# Changes to a helical minibinder on the basic face of a flavodoxin-like protein

The surface covered by the binder was rich in arginine and lysine, presented by helices and neighboring loops of a bacterial flavodoxin-like domain-containing protein. Such side chains offer a positively charged tip for salt bridges and hydrogen bonds, and a hydrocarbon stem against which other groups can rest. All structures were computer models, and the effects on binding were predicted from their interfaces rather than measured.

Target sequence: MFGKKKKALVIYHTKTGHTAEAAEAVARGLKAGKVDATVKSVSEARPDELEDYSIIAVGSPTRGARPARKVKSFIKGLDRKALKGKKATVFSAYAGFRGKATLRRLRRLLRRRGAKVVLRGVAVKAGAPLSLWKGPQASPEDVARLEELGRKLARKA

Starting minibinder, 84 residues: MPSLPERLRAKRAMLRAERDEDLREVDEEYEEHVRENGPASREVRRDYRQNKENTVEDVDEDLSEDLKDEVAEDRARRAAERAA

Predicted structure:
Amino acid sequence: MFGKKKKALVIYHTKTGHTAEAAEAVARGLKAGKVDATVKSVSEARPDELEDYSIIAVGSPTRGARPARKVKSFIKGLDRKALKGKKATVFSAYAGFRGKATLRRLRRLLRRRGAKVVLRGVAVKAGAPLSLWKGPQASPEDVARLEELGRKLARKA
Amino acid sequence: MPSLPERLRAKRAMLRAERDEDLREVDEEYEEHVRENGPASREVRRDYRQNKENTVEDVDEDLSEDLKDEVAEDRARRAAERAA
Repeated sequence: MFGKKKKALVIYHTKTGHTAEAAEAVARGLKAGKVDATVKSVSEARPDELEDYSIIAVGSPTRGARPARKVKSFIKGLDRKALKGKKATVFSAYAGFRGKATLRRLRRLLRRRGAKVVLRGVAVKAGAPLSLWKGPQASPEDVARLEELGRKLARKA
Repeated sequence: MPSLPERLRAKRAMLRAERDEDLREVDEEYEEHVRENGPASREVRRDYRQNKENTVEDVDEDLSEDLKDEVAEDRARRAAERAA
């Protein structure tokens, strides 16, 4: 193989672990599509390392029909053109109804930093609506949707 | 070259169009939910209304940022022209 592998960074925040599990599923899909995928939380990722990646996937839990503040702050802390030339998608883990709203806001946040959002994203239901415990994991079908998102992202790259 | 007021008006119009598109998506998602599940529960209707309010608030936040950037860029350009 003479071509370089594309490199992807899967960035997430999680409170109960569900969004981290979703991030790993997306990374598995990217790897199955022959993309070199790295998974980091927003606390591990640094803005200056983004230049090393041509592919970005961003995940967040849903909080009040919005992404988590830490994810929003990470993206808004980037220079306006920090994601120019990068292809992107988004994912979320939610309890209740509001997962698509988080995806919409994440897509907008990424576009405003120059990313080309090539897939609308996947929201999976996981966790307890009342926050009693960690709650149930995403279904096998939803894990497969996240893996397919990663495979599709690899093909669009 | 368009004046600063003209550029700000164009930015507002652009962001309002983006807001309206996002609101259409929210409406479509709600309509799909009703088609698939029947009449919306009280909780689903409340979440729908809040999602629309959040959409407006988020675009207003983004617009405020963009308008501040336009003013700051205009001031920097004028200062650079006077120093030259």

The binder met this surface with two helices. Its first helix reached target K100, R104, R108 and R120, while its second ran from target F97 and R98, past R66 and R105, to K76, R112 and R80. Each mutant was built from and compared with the working design, meaning the best design up to that point.

## N51D and D58E

The first mutant altered two sites in the binder's second helix: N51, which only grazed target A101 and R104, and D58, which formed salt bridges with target R66 and R105. Modeling suggested that, upon N51D and D58E, the binder roughly retained its affinity.

D51 paired with target R98, R104 and R105, while E58 kept R105 but lost R66. Binder D62 also lost its bridge to target R105, so gains and losses may have canceled. The starting sequence remained the working design.

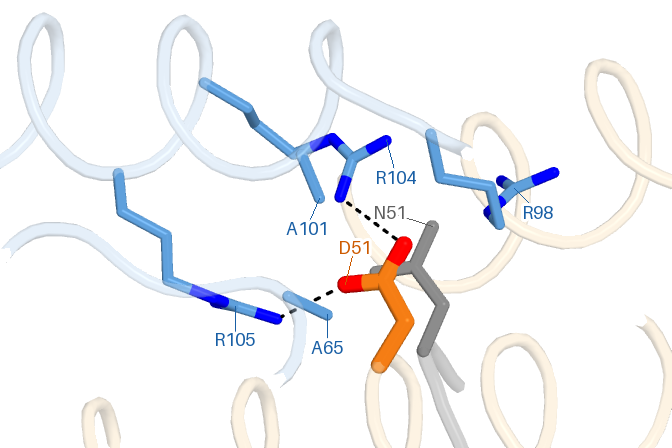
N51D beside target A65, R98, A101, R104 and R105, with the old side chain in gray, the new one in orange and target residues in blue. These views use one predicted model apiece and draw its polar contacts as dashes; a bond that most other predictions lack is treated as absent in the text.

## E57R and E65G

Binder E57 had paired with target R66, and binder E65 with target K76 and R112. With E57R and E65G, the binder was expected to bind much less tightly.

R57 brought a positive charge near target R66, and G65 made no lasting contact. Charge repulsion, lost salt bridges and glycine's tendency to loosen a helix could all have contributed.

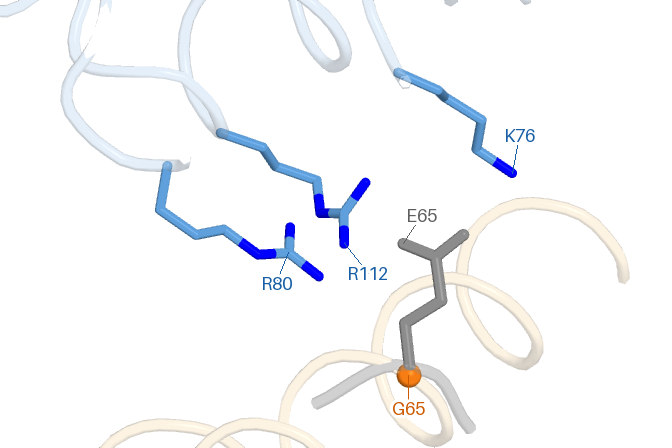
E65G, shown with target K76, R80 and R112.

## D58N and E61K

Binder D58 bridged target R66 and R105, and E61, a helical turn away, bridged target K72 and K76. Against the working design, D58N and E61K were predicted to make a far poorer binder.

The neutral N58 lay against target R108 instead, K61 found no steady partner, and binder N54 lost its contacts with target G64 and R66. Removing neighboring acids together probably weakened this stretch's attraction to the target, although the cost could not be divided between them.

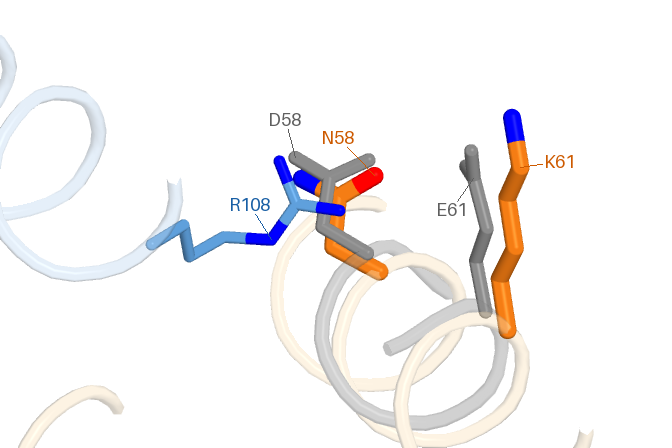
D58N and E61K near target R108, with the old binder superimposed on the new pose.

## N54Q and E65W

Binder N54 hydrogen-bonded to the backbone of target G64 and rested against R66, while binder E65 paired with target K76 and R112. Carrying N54Q and E65W, the binder was predicted to attach far less firmly.

The longer Q54 still touched target R66 but lost the hydrogen bond. W65 lay against target K76 and R113, and binder D62 lost its polar contacts with target R112. The new packing apparently did not repay the polar interactions given up.

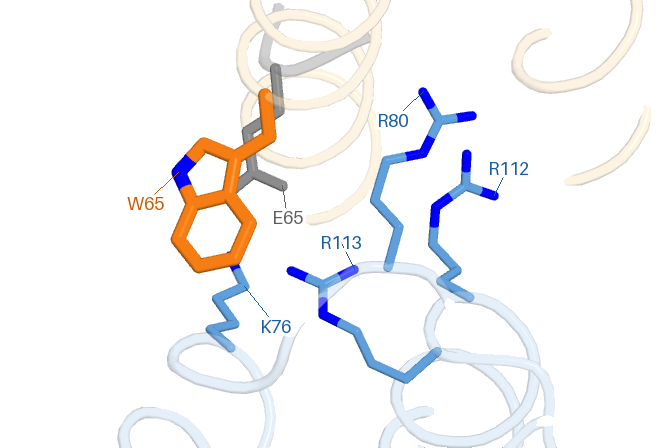
E65W amid target K76, R80, R112 and R113.

## E25Q and E65M

This mutant replaced an acid on each binder helix: E25, which bridged target R104 and R120, and E65, the partner of target K76 and R112. Modeling suggested a large loss of affinity upon E25Q and E65M.

Q25 made only a hydrogen bond to target R104, M65 scarcely reached target R112, and binder D66 lost its bridge to target R80. Both replacements resemble glutamate in size, which pointed to lost charge as the likely cause.

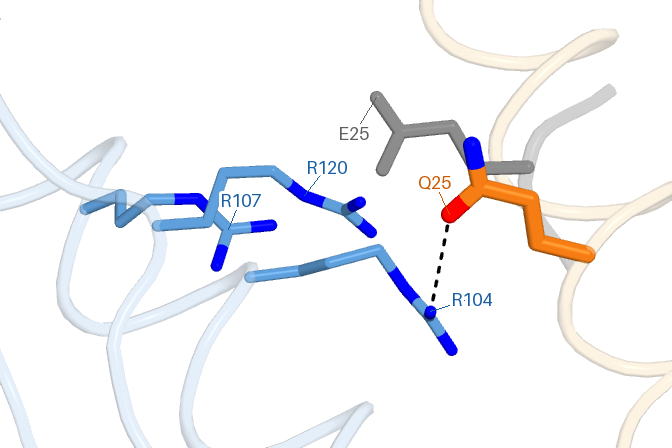
E25Q, shown with target R104, R107 and R120.

## E29L and E65D

Binder E29 lay against target K100 and paired with R104, while binder E65 spanned target K76 and R112. With E29L and E65D, binding was expected to be much weaker.

The mutant could not be placed reliably on the target, so no contacts explained the result. Leucine removed a charge and aspartate shortened the reach of another, and either might have mattered. The working design was still the starting sequence.

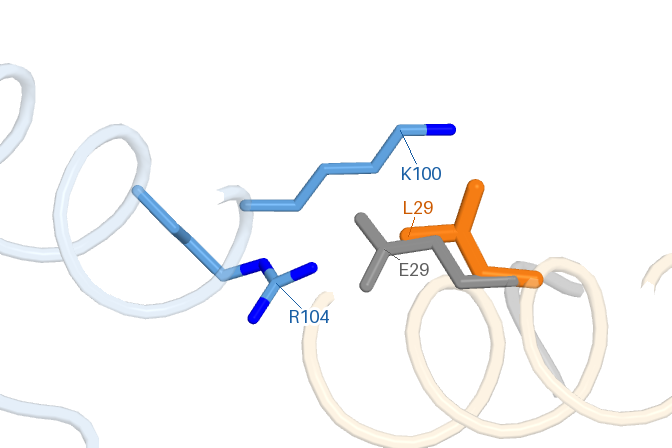
E29L near target K100 and R104, with the mutant superimposed on the earlier design's pose.

## L15Y and E61R

L15, in the binder's first helix, only brushed target R108 and R112, whereas binder E61 formed salt bridges with target K72 and K76. Against the working design, L15Y and E61R were predicted to yield a better binder.

Y15 settled against target R108 and R112, binder M14 gained contact with target R112, and binder E18 exchanged its bridge to target R108 for one to R111. R61, however, sat near the like charge of target R66, and binder N54 lost target G64 and R66. An aromatic ring suits the flat face of arginine and may have helped, but this pair alone could not assign the credit. Both changes entered the working design.

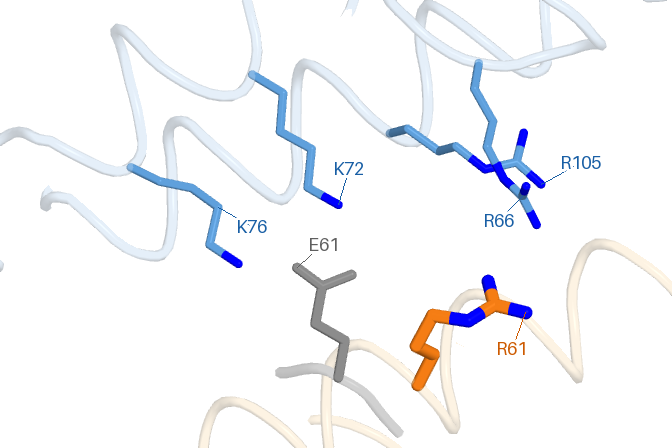
E61R amid target R66, K72, K76 and R105.

## D58E

In the new working design, binder D58 still bridged target R66 and R105 and lay against the latter. Carrying D58E alone, the binder was expected to attach less firmly.

E58 kept target R66 but lost R105, although binder D66 gained a bridge to target R112. In the first mutant, glutamate had kept the opposite partner. The shorter aspartate therefore seemed better fitted to this site, and it was retained.

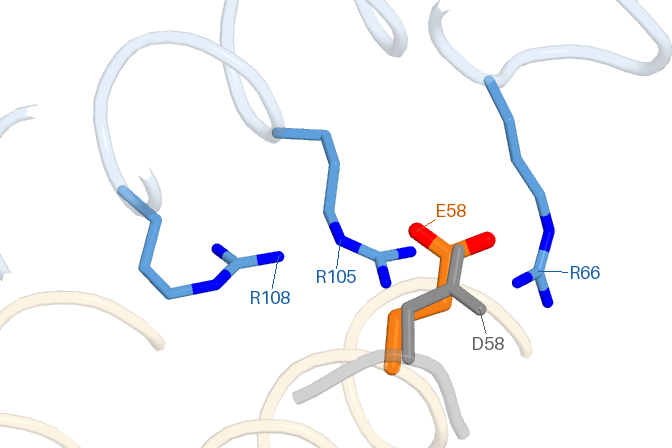
D58E, shown with target R66, R105 and R108.

## N54D and D58P

Binder N54 by now only grazed target R98, while binder D58 held target R66 and R105. Modeling suggested that, upon N54D and D58P, the binder lost affinity.

D54 formed salt bridges with target R98 and R105, whereas P58 merely rested against target R108. Proline both removes the charge and disrupts helical hydrogen bonding, which plausibly outweighed the new bridges. The pair was not adopted.

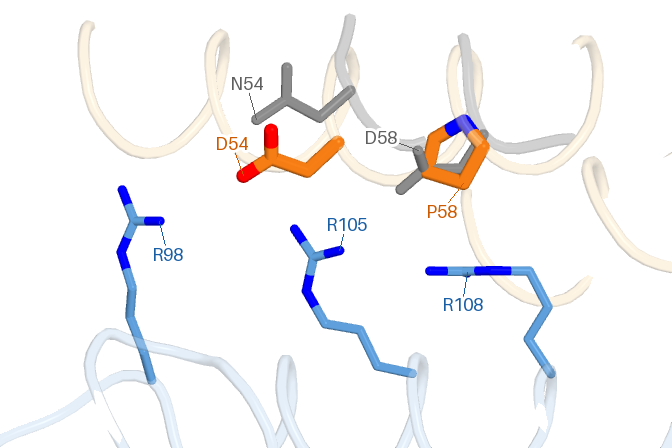
D58P and N54D near target R98, R105 and R108, with the old binder superimposed on the new pose.

## D22F and E29L

In the binder's first helix, D22 touched target R104 and paired with R108, and E29 touched target K100 and paired with R104. With D22F and E29L, the binder was expected to bind far less tightly.

No dependable bound arrangement emerged, leaving the new contacts unknown. Exchanging acids for hydrophobic groups presumably suited this charged patch poorly. Both mutants containing E29L fared badly, but that change was never examined alone.

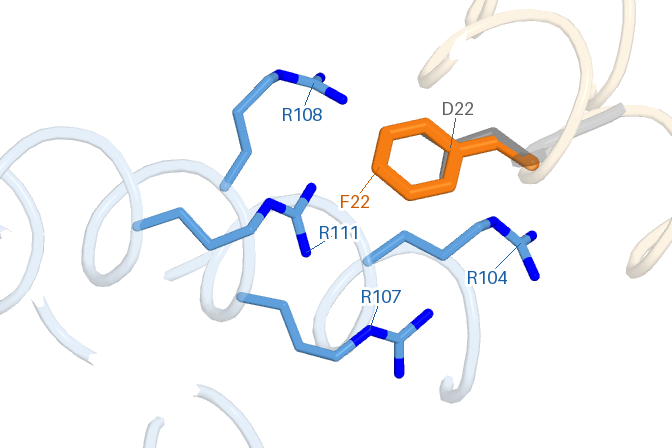
D22F near target R104, R107, R108 and R111, with the mutant superimposed on the earlier design's pose.

## N51D

Binder N51 rested against target R98 in the working design. Against that design, N51D was predicted to leave a poorer binder.

D51 gained a salt bridge to target R104, but binder D47 lost its own to target R98. An added carboxylate one turn from binder D47 may have rearranged existing pairings without strengthening the interface. Asparagine was kept.

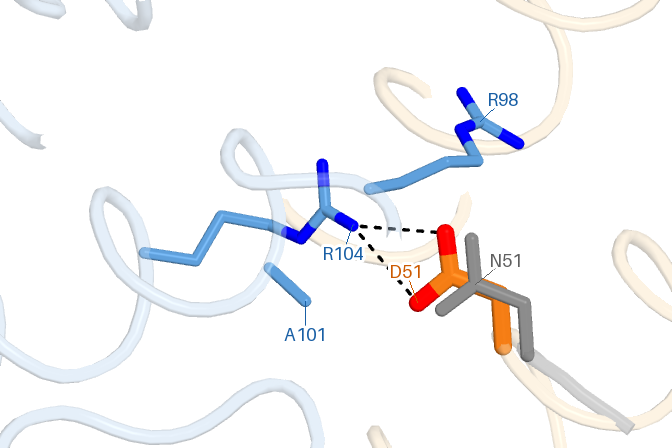
N51D, shown with target R98, A101 and R104.

## Y15M

The ring of binder Y15 lay against target R108 and R112. Carrying Y15M, the binder was predicted to attach less firmly.

M15 touched only target R108. Target R112 lost its contacts with binder M14 and E18 and engaged binder D62 and E65 instead. This single change supported a role for tyrosine, which may hold that arginine against the first helix better than methionine or leucine can.

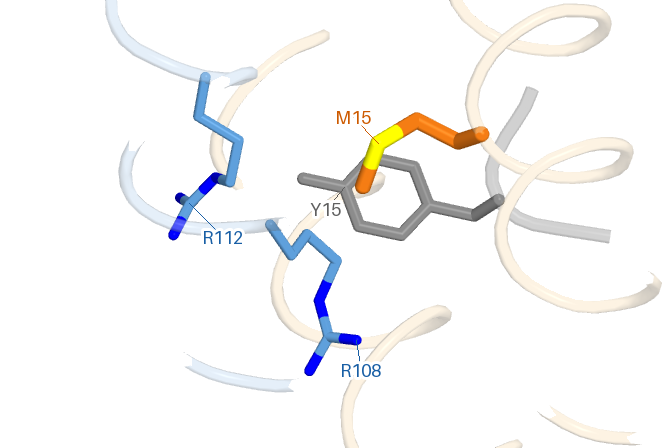
Y15M beside target R108 and R112.

## N54D and R61D

Binder N54 made only glancing contact with target R98, and binder R61 stood near the positive charge of target R66. Modeling suggested that, upon N54D and R61D, affinity stayed about the same.

D54 paired with target R98, but D61 hardly reached target R66. Removing the apparent repulsion thus created no salt bridge in its place. The changes might each have been neutral or might have offset one another, and the working design stood.

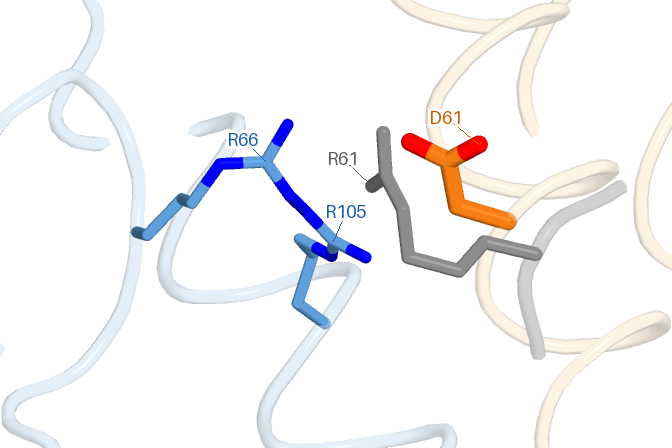
R61D, shown with target R66 and R105.

## N54D

This mutant changed only binder N54, at the fringe of target R98, and left binder R61 in place. With N54D, the binder was expected to bind more tightly.

D54 again formed a salt bridge with target R98, probably the source of the gain, although binder Y15 lost contact with target R108. Comparison with the preceding mutant implied that arginine served better than aspartate at binder position 61, a preference the contacts did not explain. N54D joined the working design.

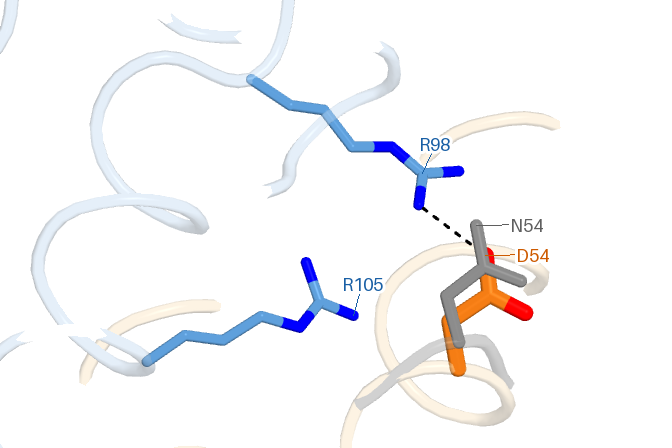
N54D beside target R98 and R105.

## D66T and E73D

Binder D66 and E73, toward the end of the second helix, both paired with target R80. Against the working design, D66T and E73D were predicted to make a poorer binder.

D73 preserved its bridge, but T66 lost target R80 and only skimmed R112. Binder D62 also lost its bridge to target R108. A thinner acidic cluster around target R80 was a plausible cause, though neither change was isolated.

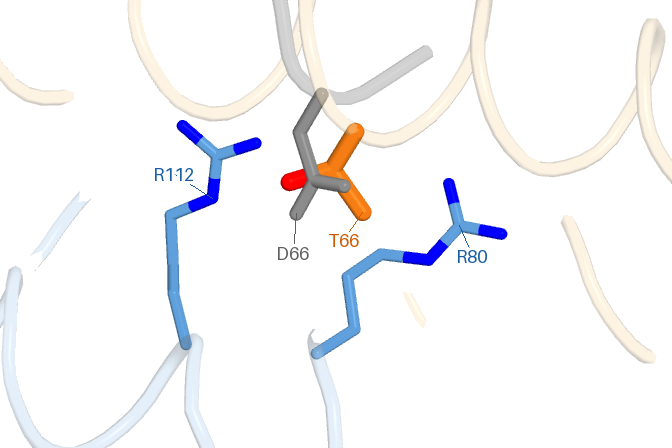
D66T, shown with target R80 and R112.

## N51D

Binder N51 still lay against target R98, now with binder D54 one turn away. Carrying N51D in this setting, the binder was expected to attach less firmly.

D51 bridged target R98 and R104, but contacts shifted along the first helix. Some formed, while binder M14 lost target R112 and binder E18 and E25 lost their bridges to target R111 and R120, respectively. Once again, a local gain seemed to be paid for elsewhere.

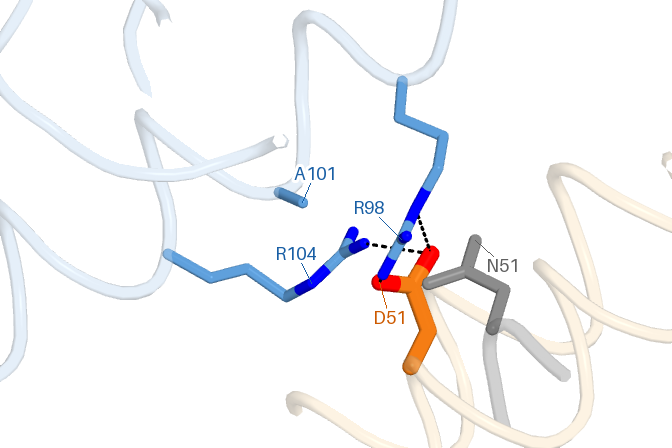
N51D beside target R98, A101 and R104.

## N51D and E65G

In the working design, binder N51 touched target R98 and binder E65 paired with target K76. Modeling suggested that, upon N51D and E65G, the binder lost affinity.

D51 again bridged target R98 and R104, G65 had no stable partner, and binder M14 and E25 suffered the same losses as before. Because N51D was already unfavorable alone, the share owed to glycine was unclear.

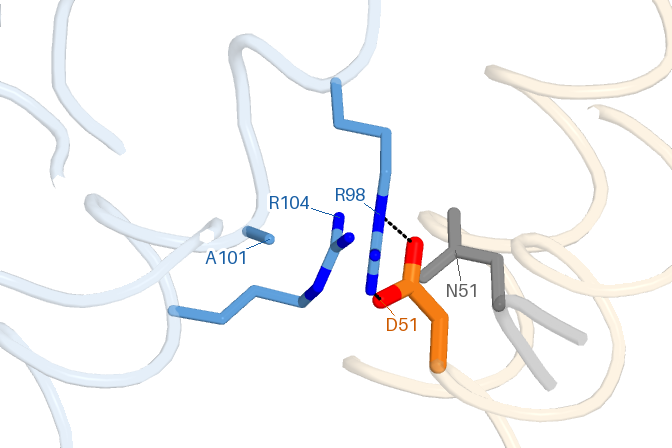
N51D with target R98, A101 and R104 drawn nearby.

## E21W

E21, in the binder's first helix, formed a salt bridge with R120 in a target loop. Against the working design, E21W was predicted to leave a much poorer binder.

W21 lay against target R120, but binder M14 and Y15 lost their contacts with target R112, which paired with binder E65 and D69 instead. The bulky ring apparently could not replace the charge pair and may have displaced the first helix. The change was not kept.

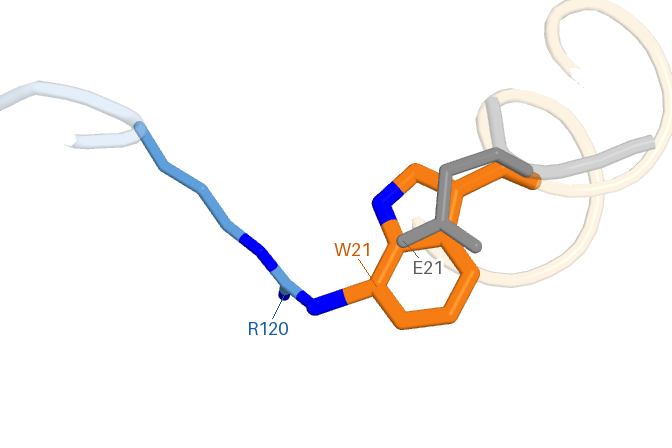
E21W beside target R120.

## The resulting design and the preferences of the target

The best design overall carried L15Y, N54D and E61R. It was predicted to bind far better than the starting design, and its interface was modeled with confidence.

Final sequence: MPSLPERLRAKRAMYRAERDEDLREVDEEYEEHVRENGPASREVRRDYRQNKEDTVEDVDRDLSEDLKDEVAEDRARRAAERAA

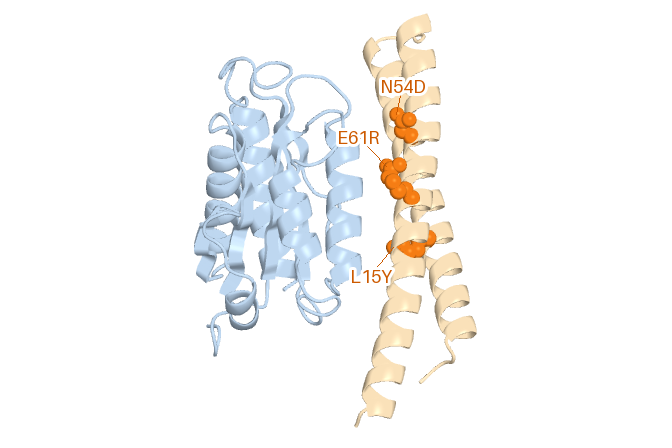
The whole final complex, with the target in pale blue, the binder in pale orange and the side chains that differ from the start as orange spheres.

The predictions favored a largely acidic face across both binder helices. On the first, E18, E21, D22, E25, E28 and E29 engaged target R104, R107, R108, R111, R112 and R120. On the second, D47 and D54 paired with target R98, D58 with target R105, D62 with target R108, E65 with target K76, and D66, D69 and E73 with target R80. Single changes gave the clearest support for glutamate at binder position 21 and aspartate at 54 and 58.

The predictions did not favor acid everywhere. They preferred tyrosine at binder position 15, lying with M14 against target R112, neutral asparagine at 51, and arginine over aspartate at 61. They weighed against lengthening binder D58, adding an acid at 51 and trading the salt bridge at 21 for a bulky ring. On the weaker evidence of paired changes, they also favored keeping the acids at binder positions 22, 25, 29, 57, 65 and 66, and keeping glycine and proline out of the contacting helices.